Q: What surface of this DUF1579 domain-containing protein does the nanobody cover?

The target is: MESAMLSVKCQTRRASLGGALLLLAASFGLPAQGGFAQSAAGQRARPCAERPEARQFDFWVGEWDEEVGNKKARTNSVQLILGDCVVLENWAGAGGMNGKSFNFYNAAARKWHQTWVDDRGGVLEFAGEFKDGAMRFAGEASHSDGTKMTQRLTFFPLEKDRVRQLWEQSNDGGKTWAVVFDGVYLRKKPS

The starting nanobody is: QVQLVETGGGLVQAGGSLRLSCVASGGTDDINRMGWFRQAPGKERDFVAGIYTLGGPTYYQDSVKGRFTISRDNAKNTVYLQMNSLKPEDTAVYYCKAVLIGFGHPTFGDDVWGRGTLVTVSS

Predicted starting complex, target first:
């Protein structure tokens, strides 16, 4: 129980890029472009762009503000990258804290994933699904003393220009839940 | 910058009661949860009780359950620790702690500590 007052434990890992498999085989006999075969996979189309499940988080794409007490307190820039396979979050918090998250649909697992990393060394990992009109993530984190907590992170598309984010924590394996954050992002107006 | 000021410490007879207060100021919208820790002479700082500012369960160290109650007045940005049935073992410096969070994100900002208030329980 005392663990509820500890900060989320920082987890650091060096990511090694997996070996890039190059791929594009040469062609023969028809080289308008130096003899290389054209890449096959969907004609350079957009397999993620065309996969309905991968589009389930597009409602969060955009530039967002959250106002607190007449002040602009936080911003979030959310972009599609890597051929629309990743919803990239760029969060800028009060006091100069910054974080990013990668959000993607893993078709083999039929699950959404988020990895969050911030400039305080925090790392969070979530798995989830779009269900009942909301993107619903769950994950575990560790307190600084190594004890575990369970988290839920839910994004509700309210309107085109409004997204609700609800963040909850449980220190008893999901029996009771505390609200950590419940707020509405407002889409920035074009300057 | 969030700042915490504890009050309410003092000398009390065993079996008595005290109420500690912790007033938060500066950037209080960033506070996710608050609580109390204590440090007895020669010991490490221990958790006592904790509360979430937006609602949720309260938490207590086993040795204080049923005797101590944590509560919060959000309008005053104040957290209270009502300490009843005090024992000499409760003698310690009591520290208020706030855990900060950025809006809209699951990751936390820094911890903030008060300077502490001394509680002495005489036998």
């Amino acid at each position: 129980m005392e663990s509820a007052m500890l900060s989320v434990k920082c987890q650091t890992r060096r990511a090694s890029l997996g070996g890039a498999l190059l791929l594009l085989a040469a062609s023969f006999g028809l080289p308008a472009q130096g003899g290389f075969a054209q890449s096959a996979a969907g004609q350079r189309a957009r397999p993620c762009a065309e996969r309905p499940e991968a589009r389930q988080f597009d409602f969060w794409v955009g530039e967002w503000d959250e106002e607190v007490g007449n002040k602009k307190a936080r911003t979030n820039s959310v972009q599609l990258i890597l051929g629309d396979c990743v919803v990239l979050e760029n969060w800028a918090g009060a006091g100069g804290m910054n974080g990013k998250s990668f959000n993607f649909y893993n078709a083999a697992a039929r699950k959404w994933h988020q990895t969050w990393v911030d400039d305080r060394g925090g790392v969070l990992e979530f798995a989830g699904e779009f269900k009942d009109g909301a993107m619903r993530f769950a994950g575990e984190a560790s307190h600084s003393d190594g004890t575990k907590m369970t988290q839920r992170l839910t994004f509700f598309p309210l309107e085109k220009d409004r997204v609700r984010q609800l963040w909850e924590q449980s220190n008893d394996g999901g029996k009771t839940w505390a609200v950590v954050f419940d707020g509405v992002y407002l889409r920035k107006k074009p300057s | 910058q969030v700042q915490l000021v504890e009050t309410g410490g003092g000398l009390v007879q065993a079996g008595g009661s005290l109420r500690l207060s912790c007033v938060a100021s500066g950037g209080t919208d960033d506070i996710n949860r608050m609580g109390w820790f204590r440090q007895a002479p020669g010991k490490e700082r221990d958790f006592v009780a904790g509360i979430y500012t937006l609602g949720g369960p309260t938490y207590y160290q086993d040795s204080v359950k049923g005797r101590f109650t944590i509560s919060r007045d959000n309008a005053k940005n104040t957290v209270y620790l009502q300490m009843n049935s005090l024992k000499p073992e409760d003698t310690a410096v009591y520290y208020c702690k706030a855990v900060l969070i950025g809006f809209g994100h699951p990751t936390f900002g820094d911890d903030v500590w008060g300077r502490g208030t001394l509680v002495t329980v005489s036998s």

A: It covers a strand-rich face bearing target Trp91, Trp116 and Trp167, the polar pair Gln169 and Asn171, and Ala178 to Val180, and also meets the target's N-terminal segment. Numbering runs sequentially along each chain, without an antibody scheme. All structures here are models, and the binding outcomes are predicted from them, not measured.

Q: How would you categorise G55L/T107L: affinity-enhancing, affinity-reducing or affinity-neutral?

A: Strongly affinity-reducing, by prediction. Gly55 in CDR2 shares a backbone hydrogen bond with target Val179, while Thr107 in CDR3 rests against target Met97, Trp116 and Asp118. Leucine may crowd either site, but the candidate cannot be placed reliably enough to tell.

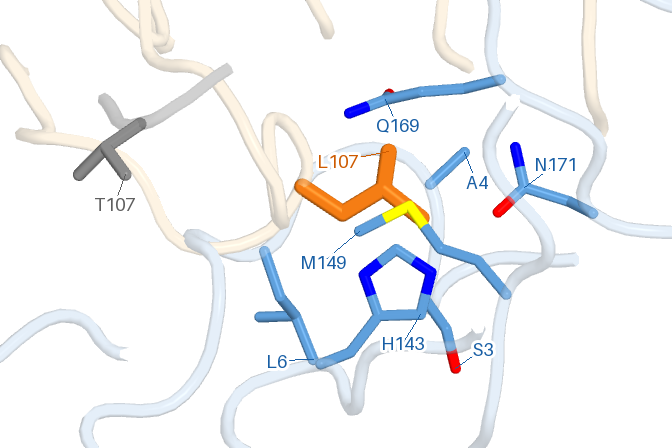
T107L overlaid on the earlier pose, with the old side chain gray, the new one orange and target residues, including His143, Met149 and Gln169, blue. Dashes in these pictures mark polar contacts in a single prediction; the text counts only contacts that most of the models share.

Q: Should Y52H/D111S be avoided?

A: Yes, predicted binding drops sharply. Tyr52 in CDR2 hydrogen-bonds to target Gln169 and Asn171, and Asp111 in CDR3 to target Ser7. The shorter replacements may not reach, though their positions are uncertain.

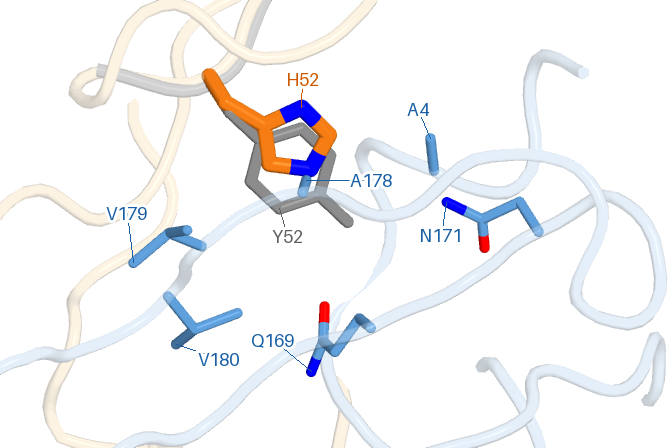
Y52H overlaid on the earlier pose, with target Gln169, Asn171 and Ala178.

Q: Does the G104F/H105R candidate lose affinity?

A: Yes, modelled affinity is lost. In CDR3, the Gly104 backbone bonds to target Gln165, and His105 bonds to target Glu89 beside Trp91 and Trp116. Larger residues might not fit there; no dependable pose emerges.

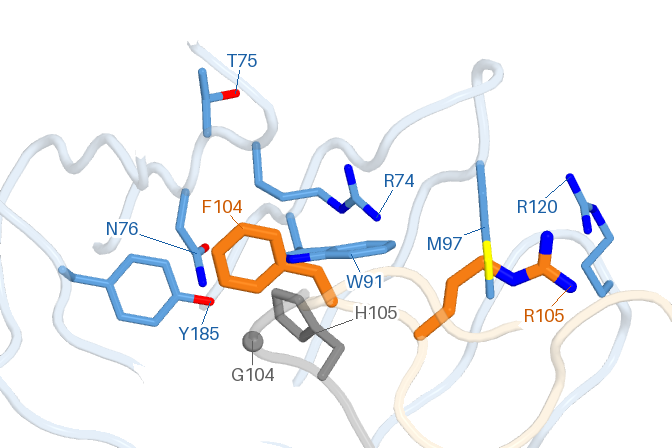
G104F/H105R overlaid on the earlier pose, with target Arg74, Trp91 and Met97.

Q: Which category fits Y59F/H105Y?

A: Strongly affinity-reducing in the model. Phenylalanine lacks the hydroxyl that CDR2's Tyr59 offers target Asn171, and tyrosine may be too large for His105's place beside target Glu89. With the pose unresolved, both explanations are inferences.

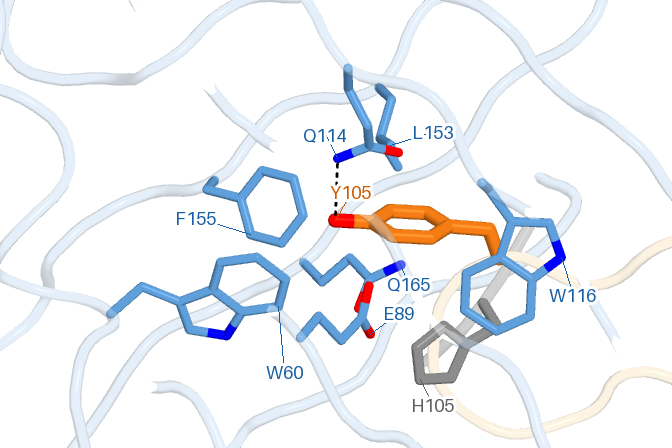
H105Y with target Glu89, Trp116 and Gln165.

Q: Should G102E/F103G/T107H be avoided?

A: No, it boosts predicted binding and becomes the running best. In CDR3, Gly102 only grazes the target, whereas Glu102 forms a salt bridge with target Arg74 and lies against Trp91 and Met97. Binder positions 103 and 107 give up most of their contact, and Gly55 loses its backbone bond, but Gly104 gains one to target Glu66. The new charge pair plausibly helps, though the three changes cannot be separated.

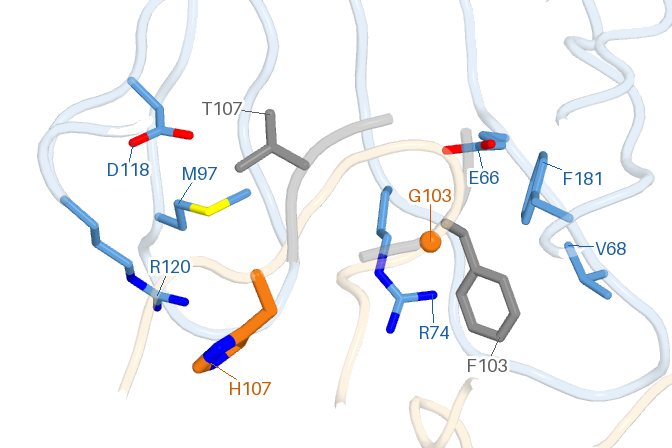
F103G/T107H with target Glu66, Arg74 and Arg120.

Q: Does L54R/G109I lose affinity against that running best?

A: Yes, a loss is predicted. In CDR2, Arg54 keeps little of leucine's contact with target Val179, while CDR3's Ile109 finds no steady partner. Binder Tyr59 also loses its bond to target Asn171.

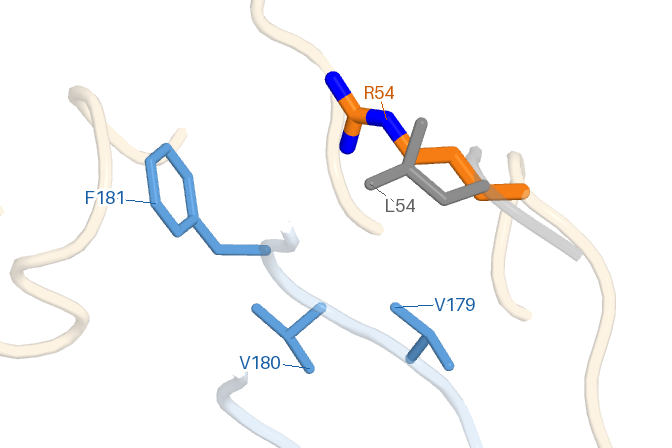
L54R with target Val179, Val180 and Phe181.

Q: How would you categorise D30S/R33S?

A: Strongly affinity-reducing, as computed. In CDR1, Asp30 now pairs with target Arg74, and Arg33 bonds to target Gln169 and the backbone of Ala4 and Leu6. Serines lack both the charge and the reach, which may explain why no trustworthy pose appears.

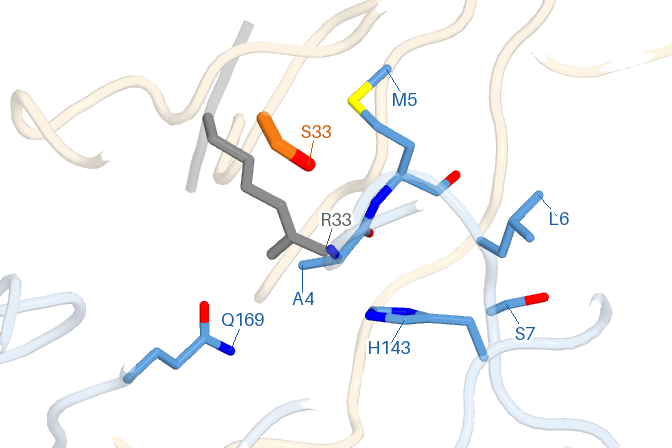
R33S with target Ala4, Leu6 and Gln169.

Q: Should P57N/G109I be avoided?

A: No, modelled binding improves, and both changes carry forward. Asn57 in CDR2 sits against target Ala178, as proline does, and Ile109 brushes target Met97 and Arg120. The binder repositions: its Lys97 gains a bond to target Ser144, while its Asp30 loses the bridge to target Arg74. G109I also appears in a losing candidate, so the benefit may depend on Asn57 or the new pose.

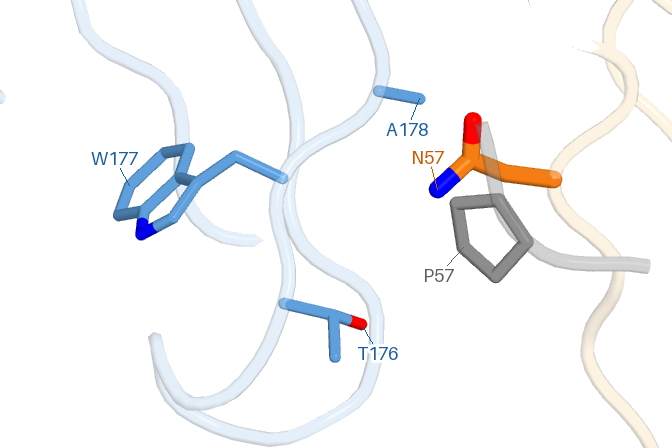
P57N with target Thr176, Trp177 and Ala178.

Q: Does R33M/Y59Q/D111S lose affinity?

A: Yes, the predicted loss is large. Met33 cannot keep arginine's hydrogen bonds, now to target His143 and Gln169. Gln59 leaves target Asn171, and Ser111 lacks aspartate's bond to target Ser144. The binder moves, and fresh CDR3 contacts apparently fail to compensate.

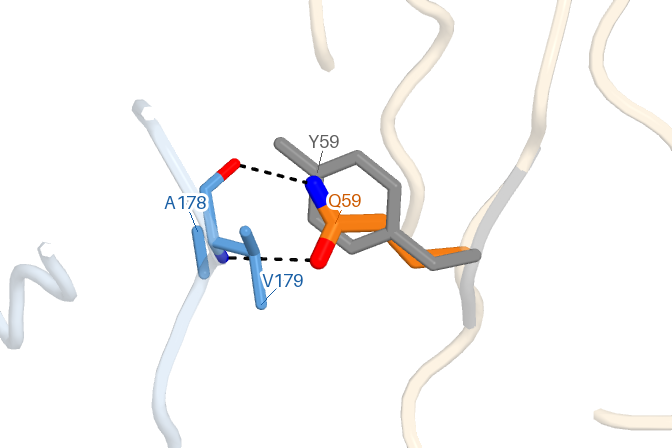
Y59Q, with the old binder overlaid on the new pose, and target Ala178 and Val179.

Q: Which category fits Y59E/G103Y?

A: Strongly affinity-reducing, by prediction. Glu59 bonds to target Asn171 and the Tyr103 backbone to target Arg74, yet binder Arg33 and Tyr52 both lose contacts with target Gln169. New hydrogen bonds seem a poor trade when established contacts are disturbed.

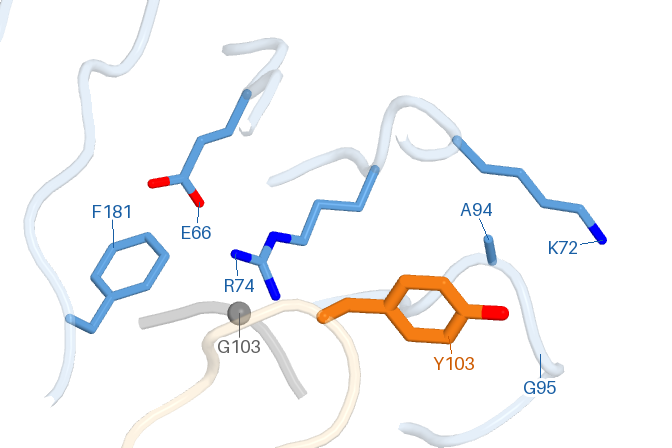
G103Y with target Glu66, Arg74 and Phe181.

Q: Should R33G/I109N/D110F be avoided?

A: Yes, computed binding drops. Arg33's bonds to target His143 and Gln169 disappear, as does the salt bridge from CDR3's Asp110 to target Arg120. The binder settles differently, with none of the replacements holding a steady contact.

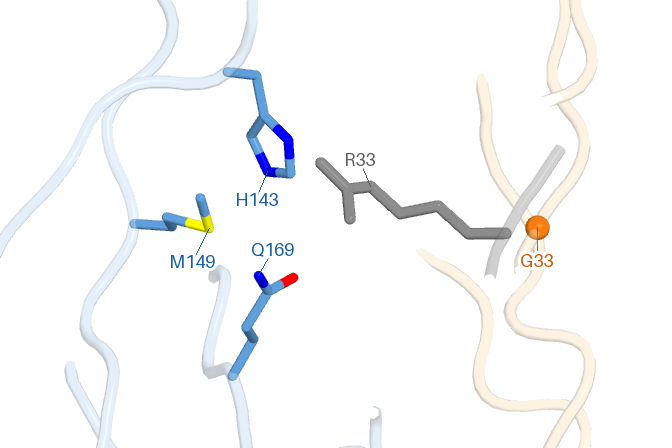
R33G with target His143, Met149 and Gln169.

Q: Does Y52K/G104T lose affinity?

A: Yes, heavily, according to the model. Lysine lacks the ring and hydroxyl that Tyr52 presents to target Gln169, Asn171 and Ala178. Branched threonine may strain the backbone through which Gly104 bonds to target Glu66 and Gln165. No reliable pose confirms either idea.

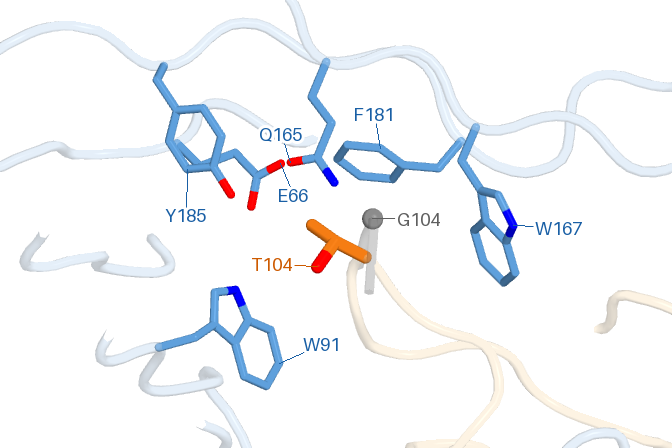
G104T with target Glu66, Gln165 and Trp167.

Q: How would you categorise I109W/D111N?

A: Affinity-reducing, as predicted. Trp109 makes fuller contact with target Met97, but Asn111 loses aspartate's bond to target Ser144. The added hydrophobic contact may be worth less than that polar link.

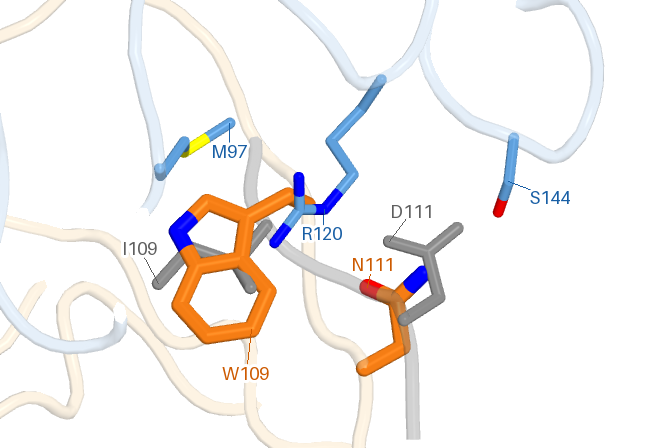
I109W/D111N with target Met97, Arg120 and Ser144.

Q: Should L54R/F108P be avoided?

A: No, it boosts expected binding and becomes the running best. Arg54 keeps the contact with target Val179, and Pro108 gives up phenylalanine's faint touch on target Met97. Binder His105, Pro106 and His107 gain contacts with target Asp118, Trp116 and Gly122 respectively, although His105 and Lys97 lose hydrogen bonds. Proline may help by shaping CDR3, but neither change is isolated.

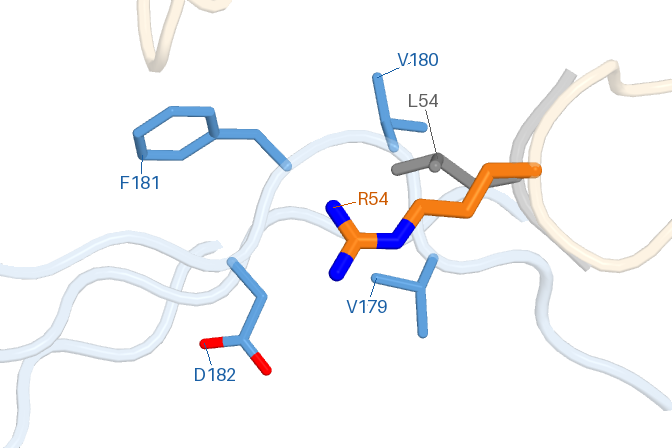
L54R with target Val179 through Asp182.

Q: Does Y52Q/Y59L lose affinity?

A: Yes, predicted affinity falls steeply. Both binder tyrosines meet target Asn171, and Tyr52 also engages target Gln169 and Ala178. The replacements probably cover this patch poorly, though their placement is unresolved.

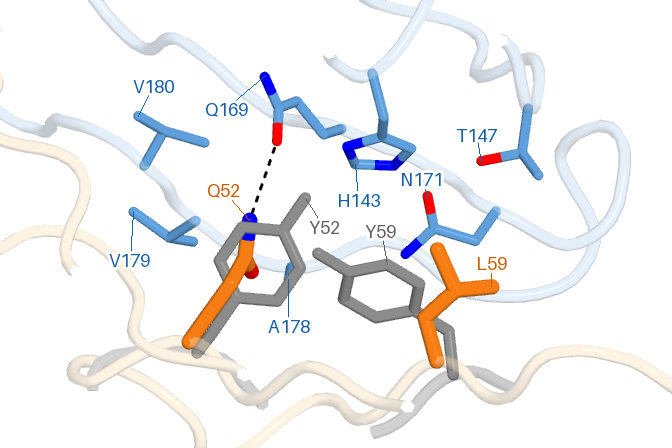
Y52Q/Y59L with target Gln169, Asn171 and Ala178.

Q: Which category fits Y52F/R54L?

A: Strongly affinity-reducing in the model. The pose changes, and Phe52 still lies against target Gln169 and Ala178 but lacks tyrosine's hydrogen bonds. Leu54 still meets target Val179 and is present in earlier running bests, so the missing hydroxyl is the likelier cause.

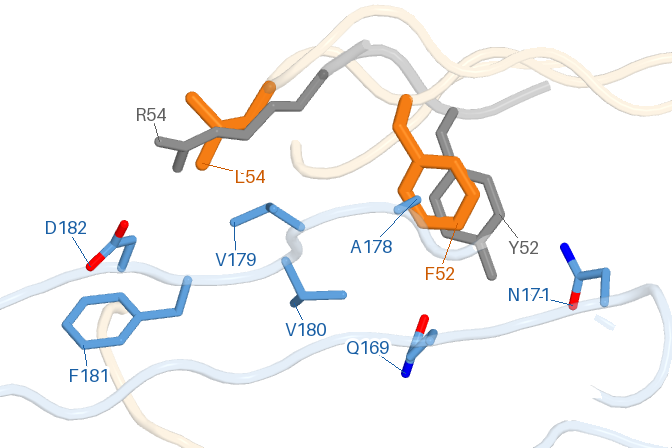
Y52F/R54L with target Gln169, Asn171 and Val179.

Q: Should K97E/H107N be avoided?

A: Yes, predicted binding drops. At the base of CDR3, Lys97's salt bridge to target Asp145 gives way to a hydrogen bond between Glu97 and target Ser144. Asn107 trades target Gly122 for a bond to Asp118 and contact with Leu124. Negative charge near target Asp145 may outweigh those gains.

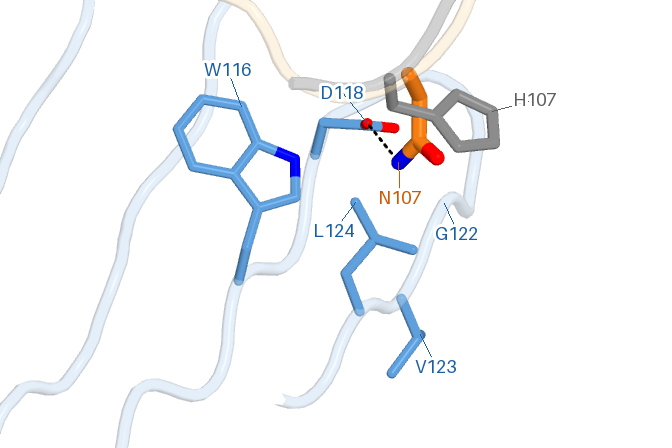
H107N with target Asp118, Gly122 and Leu124.

Q: Does Y52F/E102V lose affinity?

A: Yes, the computed loss is large. Phe52 again keeps its packing without the bonds to target Gln169 and Asn171. Val102 only skims the surface, losing glutamate's bridge to target Arg74 and its bond to the target's Ala94 backbone. Both polar losses probably matter.

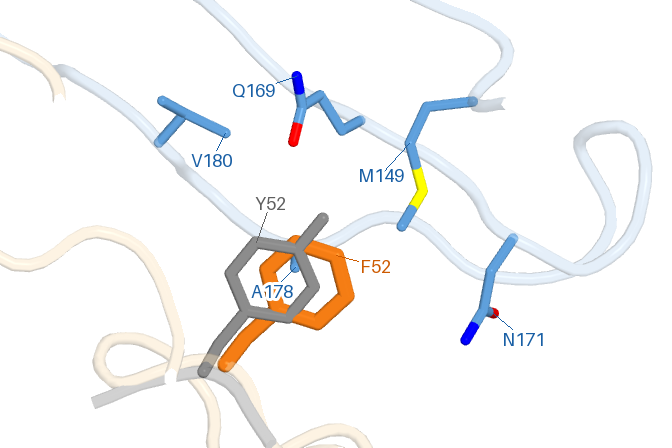
Y52F with target Met149, Gln169 and Asn171.

Q: Which design is best overall?

A: The one carrying G102E/F103G/T107H, P57N/G109I and L54R/F108P. It is predicted to bind far better than the start, with a confidently modelled interface.

Its sequence is: QVQLVETGGGLVQAGGSLRLSCVASGGTDDINRMGWFRQAPGKERDFVAGIYTRGGNTYYQDSVKGRFTISRDNAKNTVYLQMNSLKPEDTAVYYCKAVLIEGGHPHPIDDVWGRGTLVTVSS

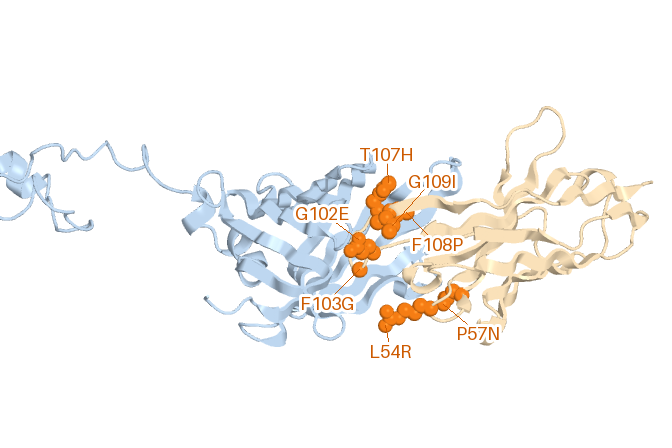
The whole final complex, with the target pale blue, the binder pale orange and side chains that differ from the start as orange spheres.

Q: What does this target want from a binder?

A: The predictions favor polar anchors around a compact CDR3. Binder Tyr52 supplies a ring and hydroxyl for target Gln169 and Asn171, Tyr59 adds a ring beside it, and the long Arg33 reaches target His143 and Gln169. They also favor complementary charges, with binder Glu102 facing target Arg74 and binder Lys97 facing target Asp145, while binder Asp111 bonds to target Ser144.

On the tryptophan-rich face, they favor hydrophobic Ile101 against target Trp167, glycine at binder position 104 for a backbone bond to target Gln165, and binder His105 and Pro106 over target Trp91, Trp116 and Leu124. Binder positions 54, 57 and 107 to 109 allow some change, depending on context.

They disfavor enlarging binder Gly104 or His105, reversing Lys97's charge, or replacing the anchors, especially Tyr52, where even phenylalanine accompanies large predicted losses. Because every candidate combines changes, these preferences for single positions remain inferences.